The target was an RNA polymerase sigma-70 region 2 domain-containing protein from Eubacteriales, possibly just one domain of it: MNDETIVSLYWARDESAIAETSSKYGGLCNHIANYILSNYQDREECINDTYLAVWNAIPDKHPNRFSVFLSRIVRNLALKKYEYISAAKRNPSVVTSLEELGD

The starting binder was an antibody Fv: VH: EVQLVESGGGLVKPGGSLKLSCTASGFTVDSDTMSWVRQTPEKRLEWVAFIVHKVNVKYYPDTVKGRFTISRDNAENTLYLQMSSLKSEDTAIYYCARGFRQPVDYWGLGTTLTVSS VL: DIQMTQSPSSLSASLGGRVTITCKASQDIKKNIAWYQHKPGKGPRLLIHYASTLQPGIPSRFSGSGSGRDYSFSISNLEPEDVATYYCLQRRRISSFGAGTKLELK

Structure prediction before any mutation:
Amino acid sequence: MNDETIVSLYWARDESAIAETSSKYGGLCNHIANYILSNYQDREECINDTYLAVWNAIPDKHPNRFSVFLSRIVRNLALKKYEYISAAKRNPSVVTSLEELGD
Amino acid sequence: EVQLVESGGGLVKPGGSLKLSCTASGFTVDSDTMSWVRQTPEKRLEWVAFIVHKVNVKYYPDTVKGRFTISRDNAENTLYLQMSSLKSEDTAIYYCARGFRQPVDYWGLGTTLTVSS
Amino acid sequence: DIQMTQSPSSLSASLGGRVTITCKASQDIKKNIAWYQHKPGKGPRLLIHYASTLQPGIPSRFSGSGSGRDYSFSISNLEPEDVATYYCLQRRRISSFGAGTKLELK
Repeated sequence: MNDETIVSLYWARDESAIAETSSKYGGLCNHIANYILSNYQDREECINDTYLAVWNAIPDKHPNRFSVFLSRIVRNLALKKYEYISAAKRNPSVVTSLEELGD
Repeated sequence: EVQLVESGGGLVKPGGSLKLSCTASGFTVDSDTMSWVRQTPEKRLEWVAFIVHKVNVKYYPDTVKGRFTISRDNAENTLYLQMSSLKSEDTAIYYCARGFRQPVDYWGLGTTLTVSS
Repeated sequence: DIQMTQSPSSLSASLGGRVTITCKASQDIKKNIAWYQHKPGKGPRLLIHYASTLQPGIPSRFSGSGSGRDYSFSISNLEPEDVATYYCLQRRRISSFGAGTKLELK
């Protein structure tokens, strides 16, 4: 299915738009997410969140190049998730810093 | 000829687990986006999960994310909702529903979950 | 996301009469609205989609209208079987329901 048809399904609020996006671009989304997120469950969540973000965005947007639009969204969501995971790992560092300040 | 039959509801204590089932007839569960929707005691309707047709793309609102899992078994033509860490606010009638090119057009009869001490 | 404000919360009307229920969206939903009937012990029943399009088999005494943020649903020639709770649902984004309107006969 070509990208213009996929985008028209999003405008029609047809949920098959998500299935067609996943079938055509699932590999691309996984490739991009895999560069940023090492954990499979984090990548799966990121990719599912990407399809939701596209569903919410397209009624108000008219992407000229759907794959570039999709790639930007998956990359942005993967980076946000990476930053969240990295911040959570640093929580023990905050405790360690407090211990260093003790005498 | 489309029918959706939910089962597996009951009384569960807070923190407990339960699995709901929805058996479909007249269509295959992987041919349509399938949903679980609940009606609260206050009569509000809420989406709790959906799974996109033919693919394993799933969505959960934050209120149930991490506690609920939607799945389907194409051989049994059945949709599932696995629920864990149940809270009193999860008390509701749970409906299996089919979405296709238009708003959800077929709903089951519902199965009742009560989460109470 | 998109809030649906449904009014009134309950209605009482006479057999053969007419009622109107409204839903106001927090933003323009461009007619991406559906109306459901829900009776106790049954699953919800889709009556109208895309603001005004009746589902097959739904009597023409059910109607819907509206645009932008403001939508209406009406039942004329009320019958006893119309006693139910009615909901609007937006599909412009991730779906959300109105709070419902309980219809009773006097």

The site was mostly helical, spanning target residues Ala12 to Ser22 and Asn48 to Asp60, with Arg13 and Asp14 in a loop. The binder's CDR-H2 lay against target Ser16, Ile18, Ala19, Ser22, Tyr51 and Leu52, while CDR-L3 reached target Arg13, Glu15, Leu52, Asn56, Pro59 and Asp60. Antibody residues are numbered sequentially along each chain. All structures, and all gains or losses in binding, were computed rather than measured.

## Mutant 1

With the starting design as the baseline, heavy-chain Lys58Ile with light-chain Arg91Ser and Ile94Val lowered predicted affinity. No reliable pose emerged. Light-chain Arg91 had formed a salt bridge with target Glu15 and hydrogen bonds to target Arg13. Serine lacks that charge and reach, a plausible cost, although the other two replacements may have contributed.

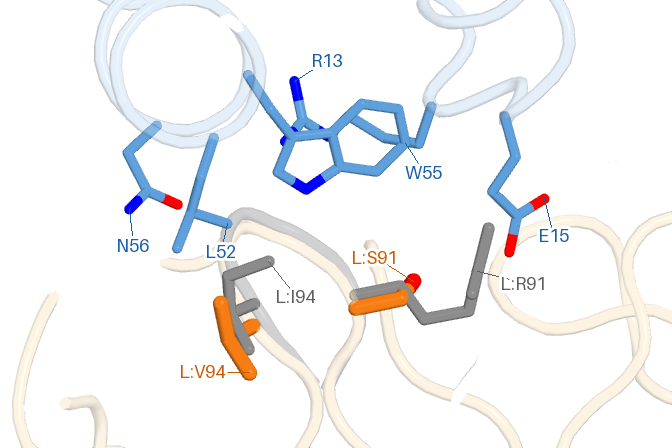
Light-chain Ile94Val and Arg91Ser near target Arg13, Glu15, Leu52 and Asn56, with old side chains gray, new ones orange and target residues blue. These views use one predicted model apiece and draw its polar contacts as dashes; some don't hold up in repeat predictions, and the text doesn't count them.

## Mutant 2

Following light-chain Ile94Tyr, predicted affinity decreased relative to the running best. The isoleucine, in CDR-L3, had rested on target Leu52 and hydrogen-bonded through its backbone to target Asn56. The mutant could not be placed confidently, but as a lone replacement it suggested that an aromatic ring fitted poorly here.

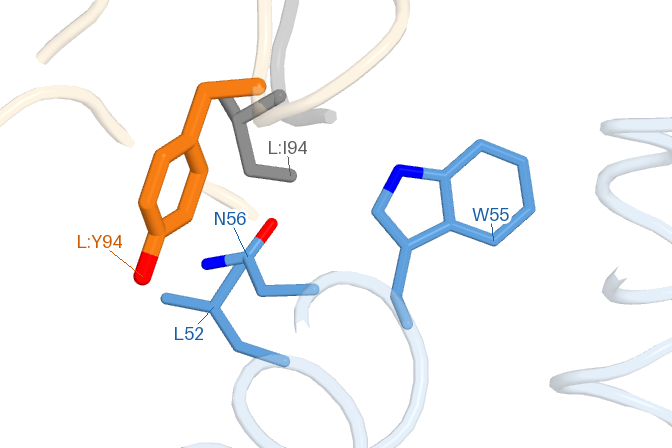
Light-chain Ile94Tyr, laid onto the earlier pose, beside target Leu52, Trp55 and Asn56.

## Mutant 3

Given heavy-chain Thr33Tyr, Lys58Ser and Arg101His, the binder was expected to bind far worse. Heavy-chain Thr33 had grazed target Glu15, the backbone of heavy-chain Lys58 had bonded to target Asn48, and heavy-chain Arg101 had lain against target Asp14. The new pose was uncertain. Crowding by tyrosine and loss of positive charge near an acidic patch were both possible causes.

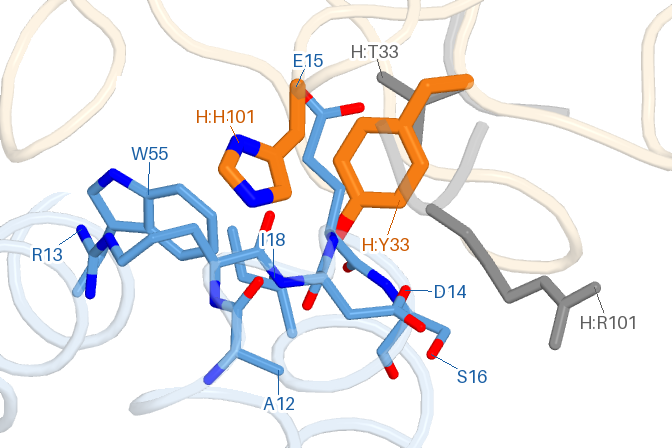
Heavy-chain Arg101His and Thr33Tyr, overlaid on the earlier pose, near target Asp14, Glu15 and Ser16.

## Mutant 4

Once heavy-chain Thr33Tyr and light-chain Arg91Tyr and Arg93Tyr were made, the modelled grip was far looser than that of the running best. The two arginines had paired with target Glu15 and Asp60, respectively. Neutral tyrosines cannot form those salt bridges, which may explain the loss, though no dependable pose was available to confirm it.

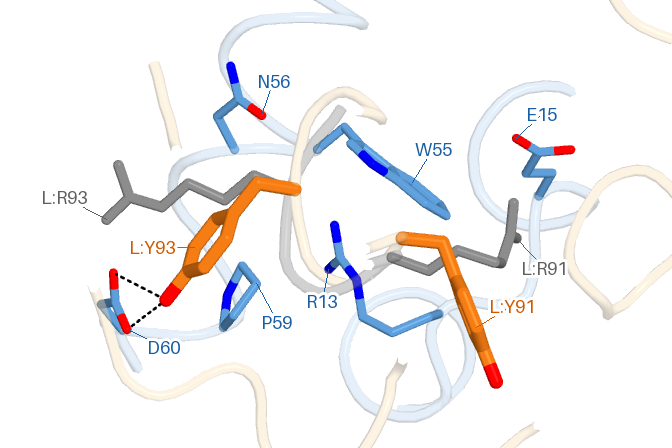
Light-chain Arg93Tyr and Arg91Tyr with target Arg13, Glu15, Asn56 and Asp60.

## Mutant 5

Against the running best, heavy-chain His53Trp with light-chain Asn32Asp lowered predicted affinity. The histidine had sat on target Ser16 and Ala19, and the asparagine had only brushed target Arg13. The mutant's placement was unresolved. Tryptophan may have been too bulky against the helix, or the added negative charge may have been unwelcome at this acidic site.

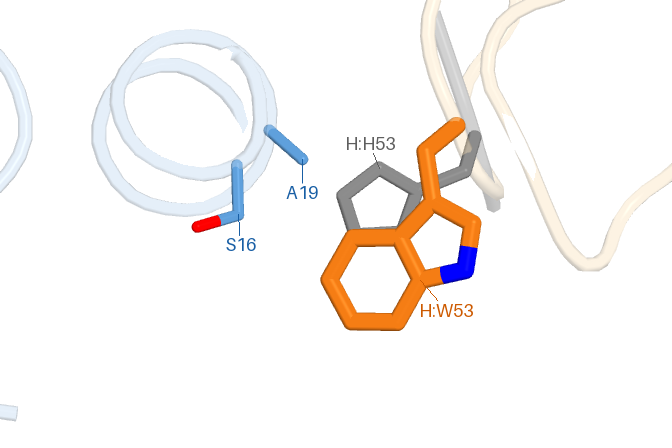
Heavy-chain His53Trp beside target Ser16 and Ala19.

## Mutant 6

Following heavy-chain Val55Gln and light-chain Arg91Asp, computed affinity fell sharply, and no trustworthy pose was found. The valine had covered target Ala19 and Ser22, a surface that glutamine's longer, polar side chain might suit less well. Aspartate reversed the charge that had paired with target Glu15, probably turning attraction into repulsion.

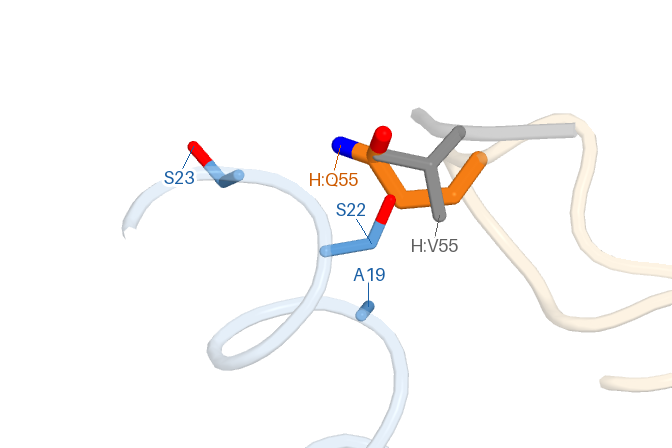
Heavy-chain Val55Gln near target Ala19, Ser22 and Ser23.

## Mutant 7

Given heavy-chain Val52Lys and Val57Pro plus light-chain Arg93Tyr, the binder was predicted to bind far worse. The valines had flanked target Ile18, also touching target Ala19 and Tyr51, respectively. With the pose in doubt, the candidate causes were a charge on this nonpolar patch, a proline distorting CDR-H2, and removal of the arginine's salt bridge to target Asp60.

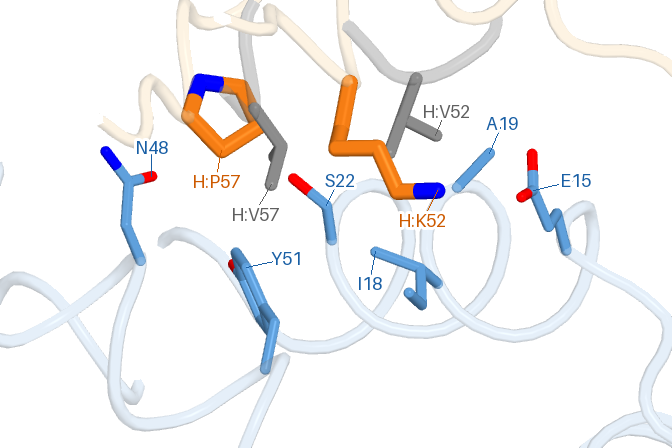
Heavy-chain Val52Lys and Val57Pro around target Ile18, Ala19 and Tyr51.

## Mutant 8

Once heavy-chain Gly99Ser and Arg101Lys and light-chain Arg92Lys were made, the modelled grip was tighter, and this mutant became the running best. Light-chain Lys92 kept the backbone hydrogen bond to target Arg13, the packing on target Pro59 and the salt bridge to target Asp60. It lost the hydrogen bond to the Pro59 backbone, but light-chain Lys30 now made one and also paired with Asp60. The shorter lysine may have left room for this neighbor.

In CDR-H3, Ser99 and Lys101 only grazed target Glu15 and Asp14, while heavy-chain Val55 lost contact with target Ser22. No single replacement could be credited.

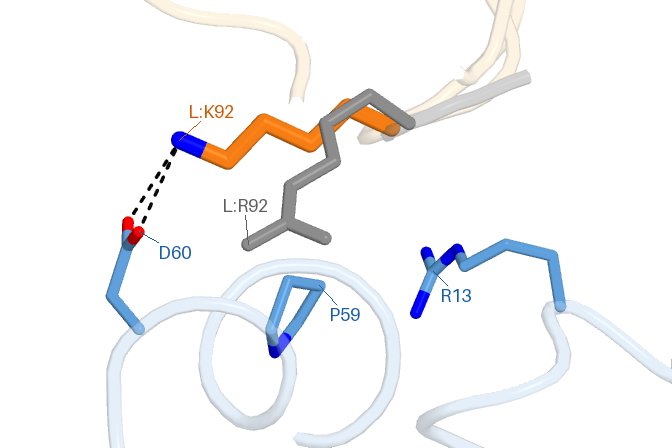
Light-chain Arg92Lys with target Arg13, Pro59 and Asp60.

## Mutant 9

With the new running best as the baseline, heavy-chain Thr33Val and Lys58Arg lowered predicted affinity. Valine packed on target Glu15 as threonine had, and arginine, like lysine, scarcely reached target Asn48. The contacts therefore did not explain the drop, although valine lacks a hydroxyl that might suit the nearby carboxylate.

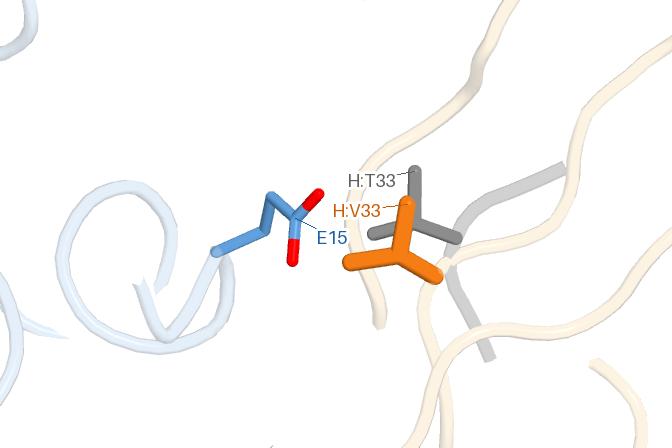
Heavy-chain Thr33Val beside target Glu15.

## Mutant 10

Following heavy-chain Val55Thr and Tyr59His and light-chain Arg93Tyr, predicted affinity decreased. Heavy-chain His59 still contacted target Asn48 and Leu52, but lost the tyrosine's packing on target Tyr51 and its hydrogen bond to the Leu52 backbone. The threonine stayed on target Ala19. New hydrogen bonds appeared from light-chain Tyr93 to target Asp60, heavy-chain His53 to target Ser16, and the heavy-chain Lys58 backbone to target Asn48. These did not compensate, perhaps because the smaller ring covered the helix less well.

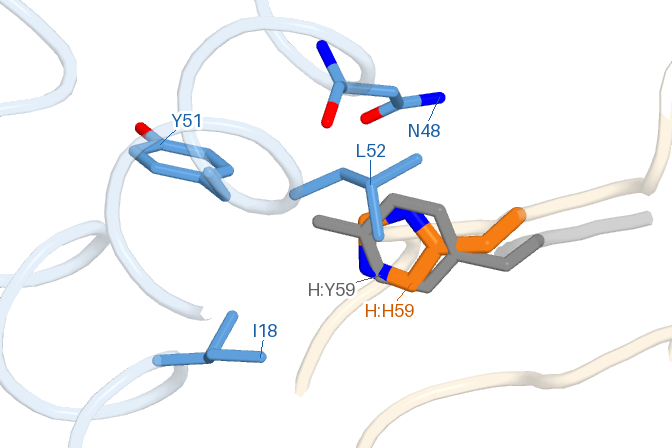
Heavy-chain Tyr59His with target Ile18, Asn48, Tyr51 and Leu52.

## Mutant 11

Given heavy-chain Asp32Tyr and Phe100Gly, the binder was expected to bind better, and both were carried forward. Neither old residue had touched the target steadily, nor did the new tyrosine. The glycine, however, made a backbone-to-backbone hydrogen bond with target Glu15. That glutamate also gained hydrogen bonds from heavy-chain Thr33 and Ser99 and packing from light-chain Arg91. Removing the phenyl ring may have let CDR-H3 settle around it, though shedding the aspartate's negative charge could also have helped.

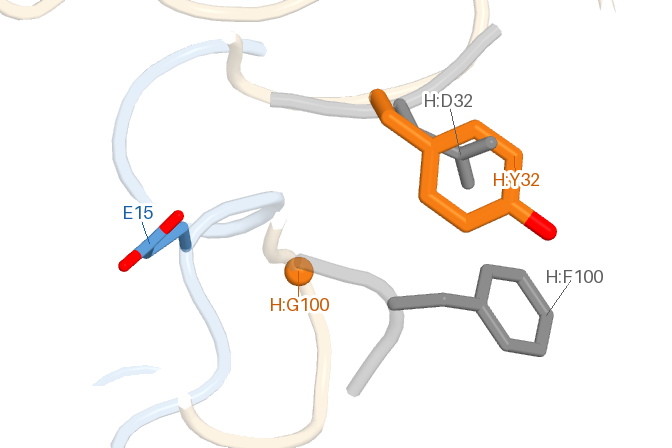
Heavy-chain Phe100Gly and Asp32Tyr with target Glu15.

## Mutant 12

Once heavy-chain Thr33Asp, Gly100Ser and Lys101His were made, the predicted grip was far looser than that of the running best, with no well-defined pose. The threonine and glycine had both hydrogen-bonded to target Glu15, and the lysine had rested on target Asp14. Aspartate probably repelled the glutamate, serine may have restricted the loop, and histidine offered little positive charge.

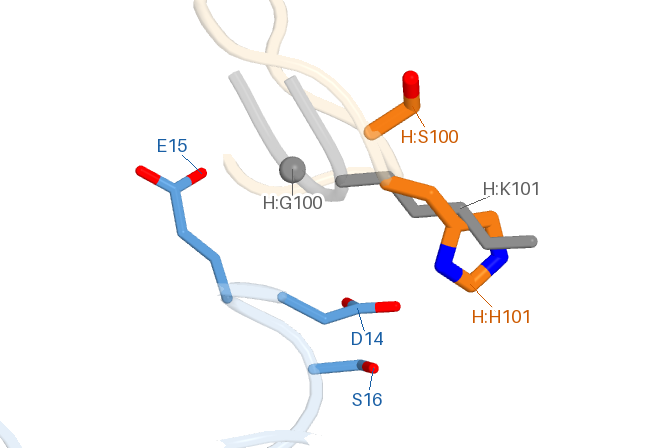
Heavy-chain Lys101His and Gly100Ser near target Asp14, Glu15 and Ser16.

## Mutant 13

Relative to the running best, heavy-chain Val57Tyr lowered computed affinity. Tyrosine touched the same target residues as valine: Ile18, Asn48 and Tyr51. Elsewhere, target Glu15 lost its hydrogen bond from heavy-chain Thr33 and its packing with light-chain Arg91. The larger ring may have nudged the binder out of position without reaching any new partner.

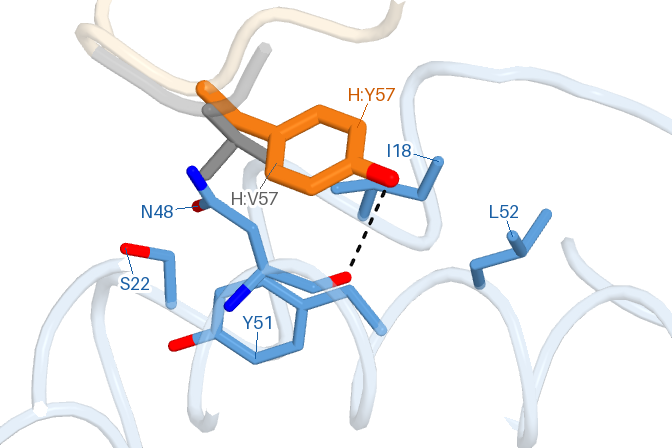
Heavy-chain Val57Tyr among target Ile18, Asn48, Tyr51 and Leu52.

## Mutant 14

Following heavy-chain His53Leu, predicted affinity increased greatly, making this the running best. Histidine had packed on target Ser16 and Ala19, whereas leucine packed on target Glu15 and Ser16. Heavy-chain Val57 gained contact with target Leu52, and heavy-chain Val52 lost contact with target Ala19. A branched aliphatic side chain apparently fitted this spot better than a ring, perhaps by covering the glutamate's nonpolar stem.

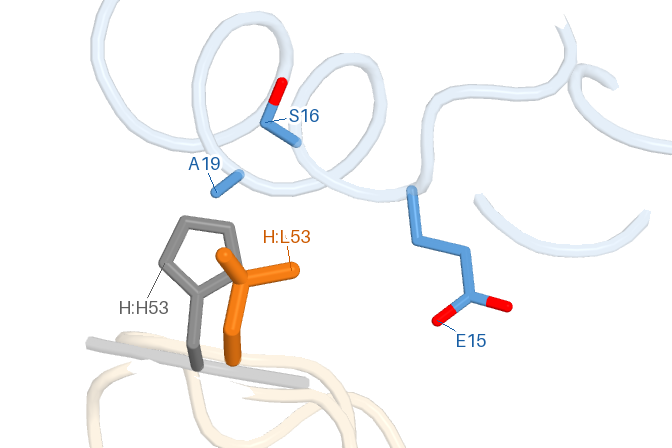
Heavy-chain His53Leu beside target Glu15, Ser16 and Ala19.

## Mutant 15

Given heavy-chain Val55Tyr and Lys58Met plus light-chain Arg91Glu, the binder was predicted to bind far worse. No convincing pose was obtained. Glutamate replaced the salt-bridge partner of target Glu15 with a like charge, a probable penalty. Tyrosine could also have crowded target Ala19, while methionine could in principle have kept the lysine's backbone bond to target Asn48.

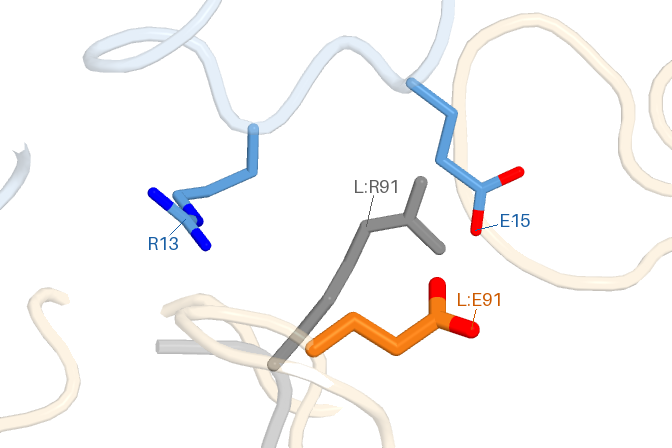
Light-chain Arg91Glu with target Arg13 and Glu15.

## The overall best

Mutant 14 was the best design, with a confidently modelled interface and far stronger predicted binding than the start. It carried heavy-chain Asp32Tyr, His53Leu, Gly99Ser, Phe100Gly and Arg101Lys, and light-chain Arg92Lys.

Its sequence was: VH: EVQLVESGGGLVKPGGSLKLSCTASGFTVDSYTMSWVRQTPEKRLEWVAFIVLKVNVKYYPDTVKGRFTISRDNAENTLYLQMSSLKSEDTAIYYCARSGKQPVDYWGLGTTLTVSS VL: DIQMTQSPSSLSASLGGRVTITCKASQDIKKNIAWYQHKPGKGPRLLIHYASTLQPGIPSRFSGSGSGRDYSFSISNLEPEDVATYYCLQRKRISSFGAGTKLELK

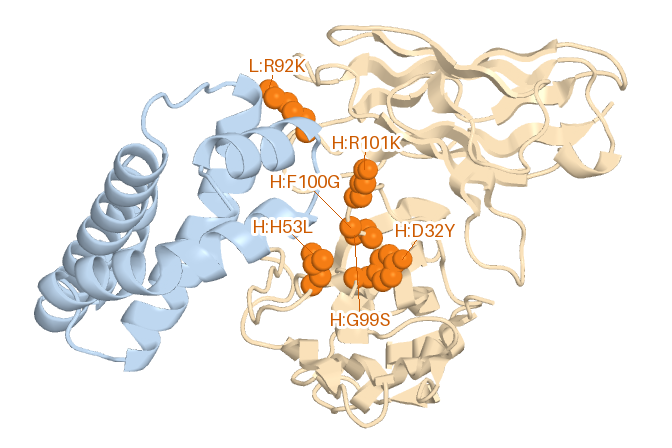
The whole final complex, with the target pale blue, the binder pale orange and side chains that differ from the start as orange spheres.

## What the predictions favored

The predictions favored a binder that enclosed target Glu15, with positive charge from light-chain Arg91, hydroxyls from heavy-chain Thr33 and Ser99, a backbone contact from heavy-chain Gly100 and nonpolar cover from heavy-chain Leu53. The leucine was the only gain isolated to one replacement. Every mutant that replaced light-chain Arg91 or heavy-chain Thr33 fared worse, though always alongside other changes.

Positive side chains suited the other acidic residues: light-chain Lys30 and Lys92 at target Asp60, and heavy-chain Lys101 beside target Asp14. On target Ile18, Ala19, Tyr51 and Leu52, the models favored compact valines at heavy-chain 52, 55 and 57, supported by heavy-chain Phe50 and Tyr59. Backbone hydrogen bonds from heavy-chain Lys58 and light-chain Ile94 held target Asn48 and Asn56.

The clearest things to avoid were tyrosine at heavy-chain 57 or light-chain 94, each of which lowered predicted affinity by itself. Evidence from combined replacements also argued against acidic side chains facing target Glu15 and against trading the CDR-L3 arginines for tyrosines.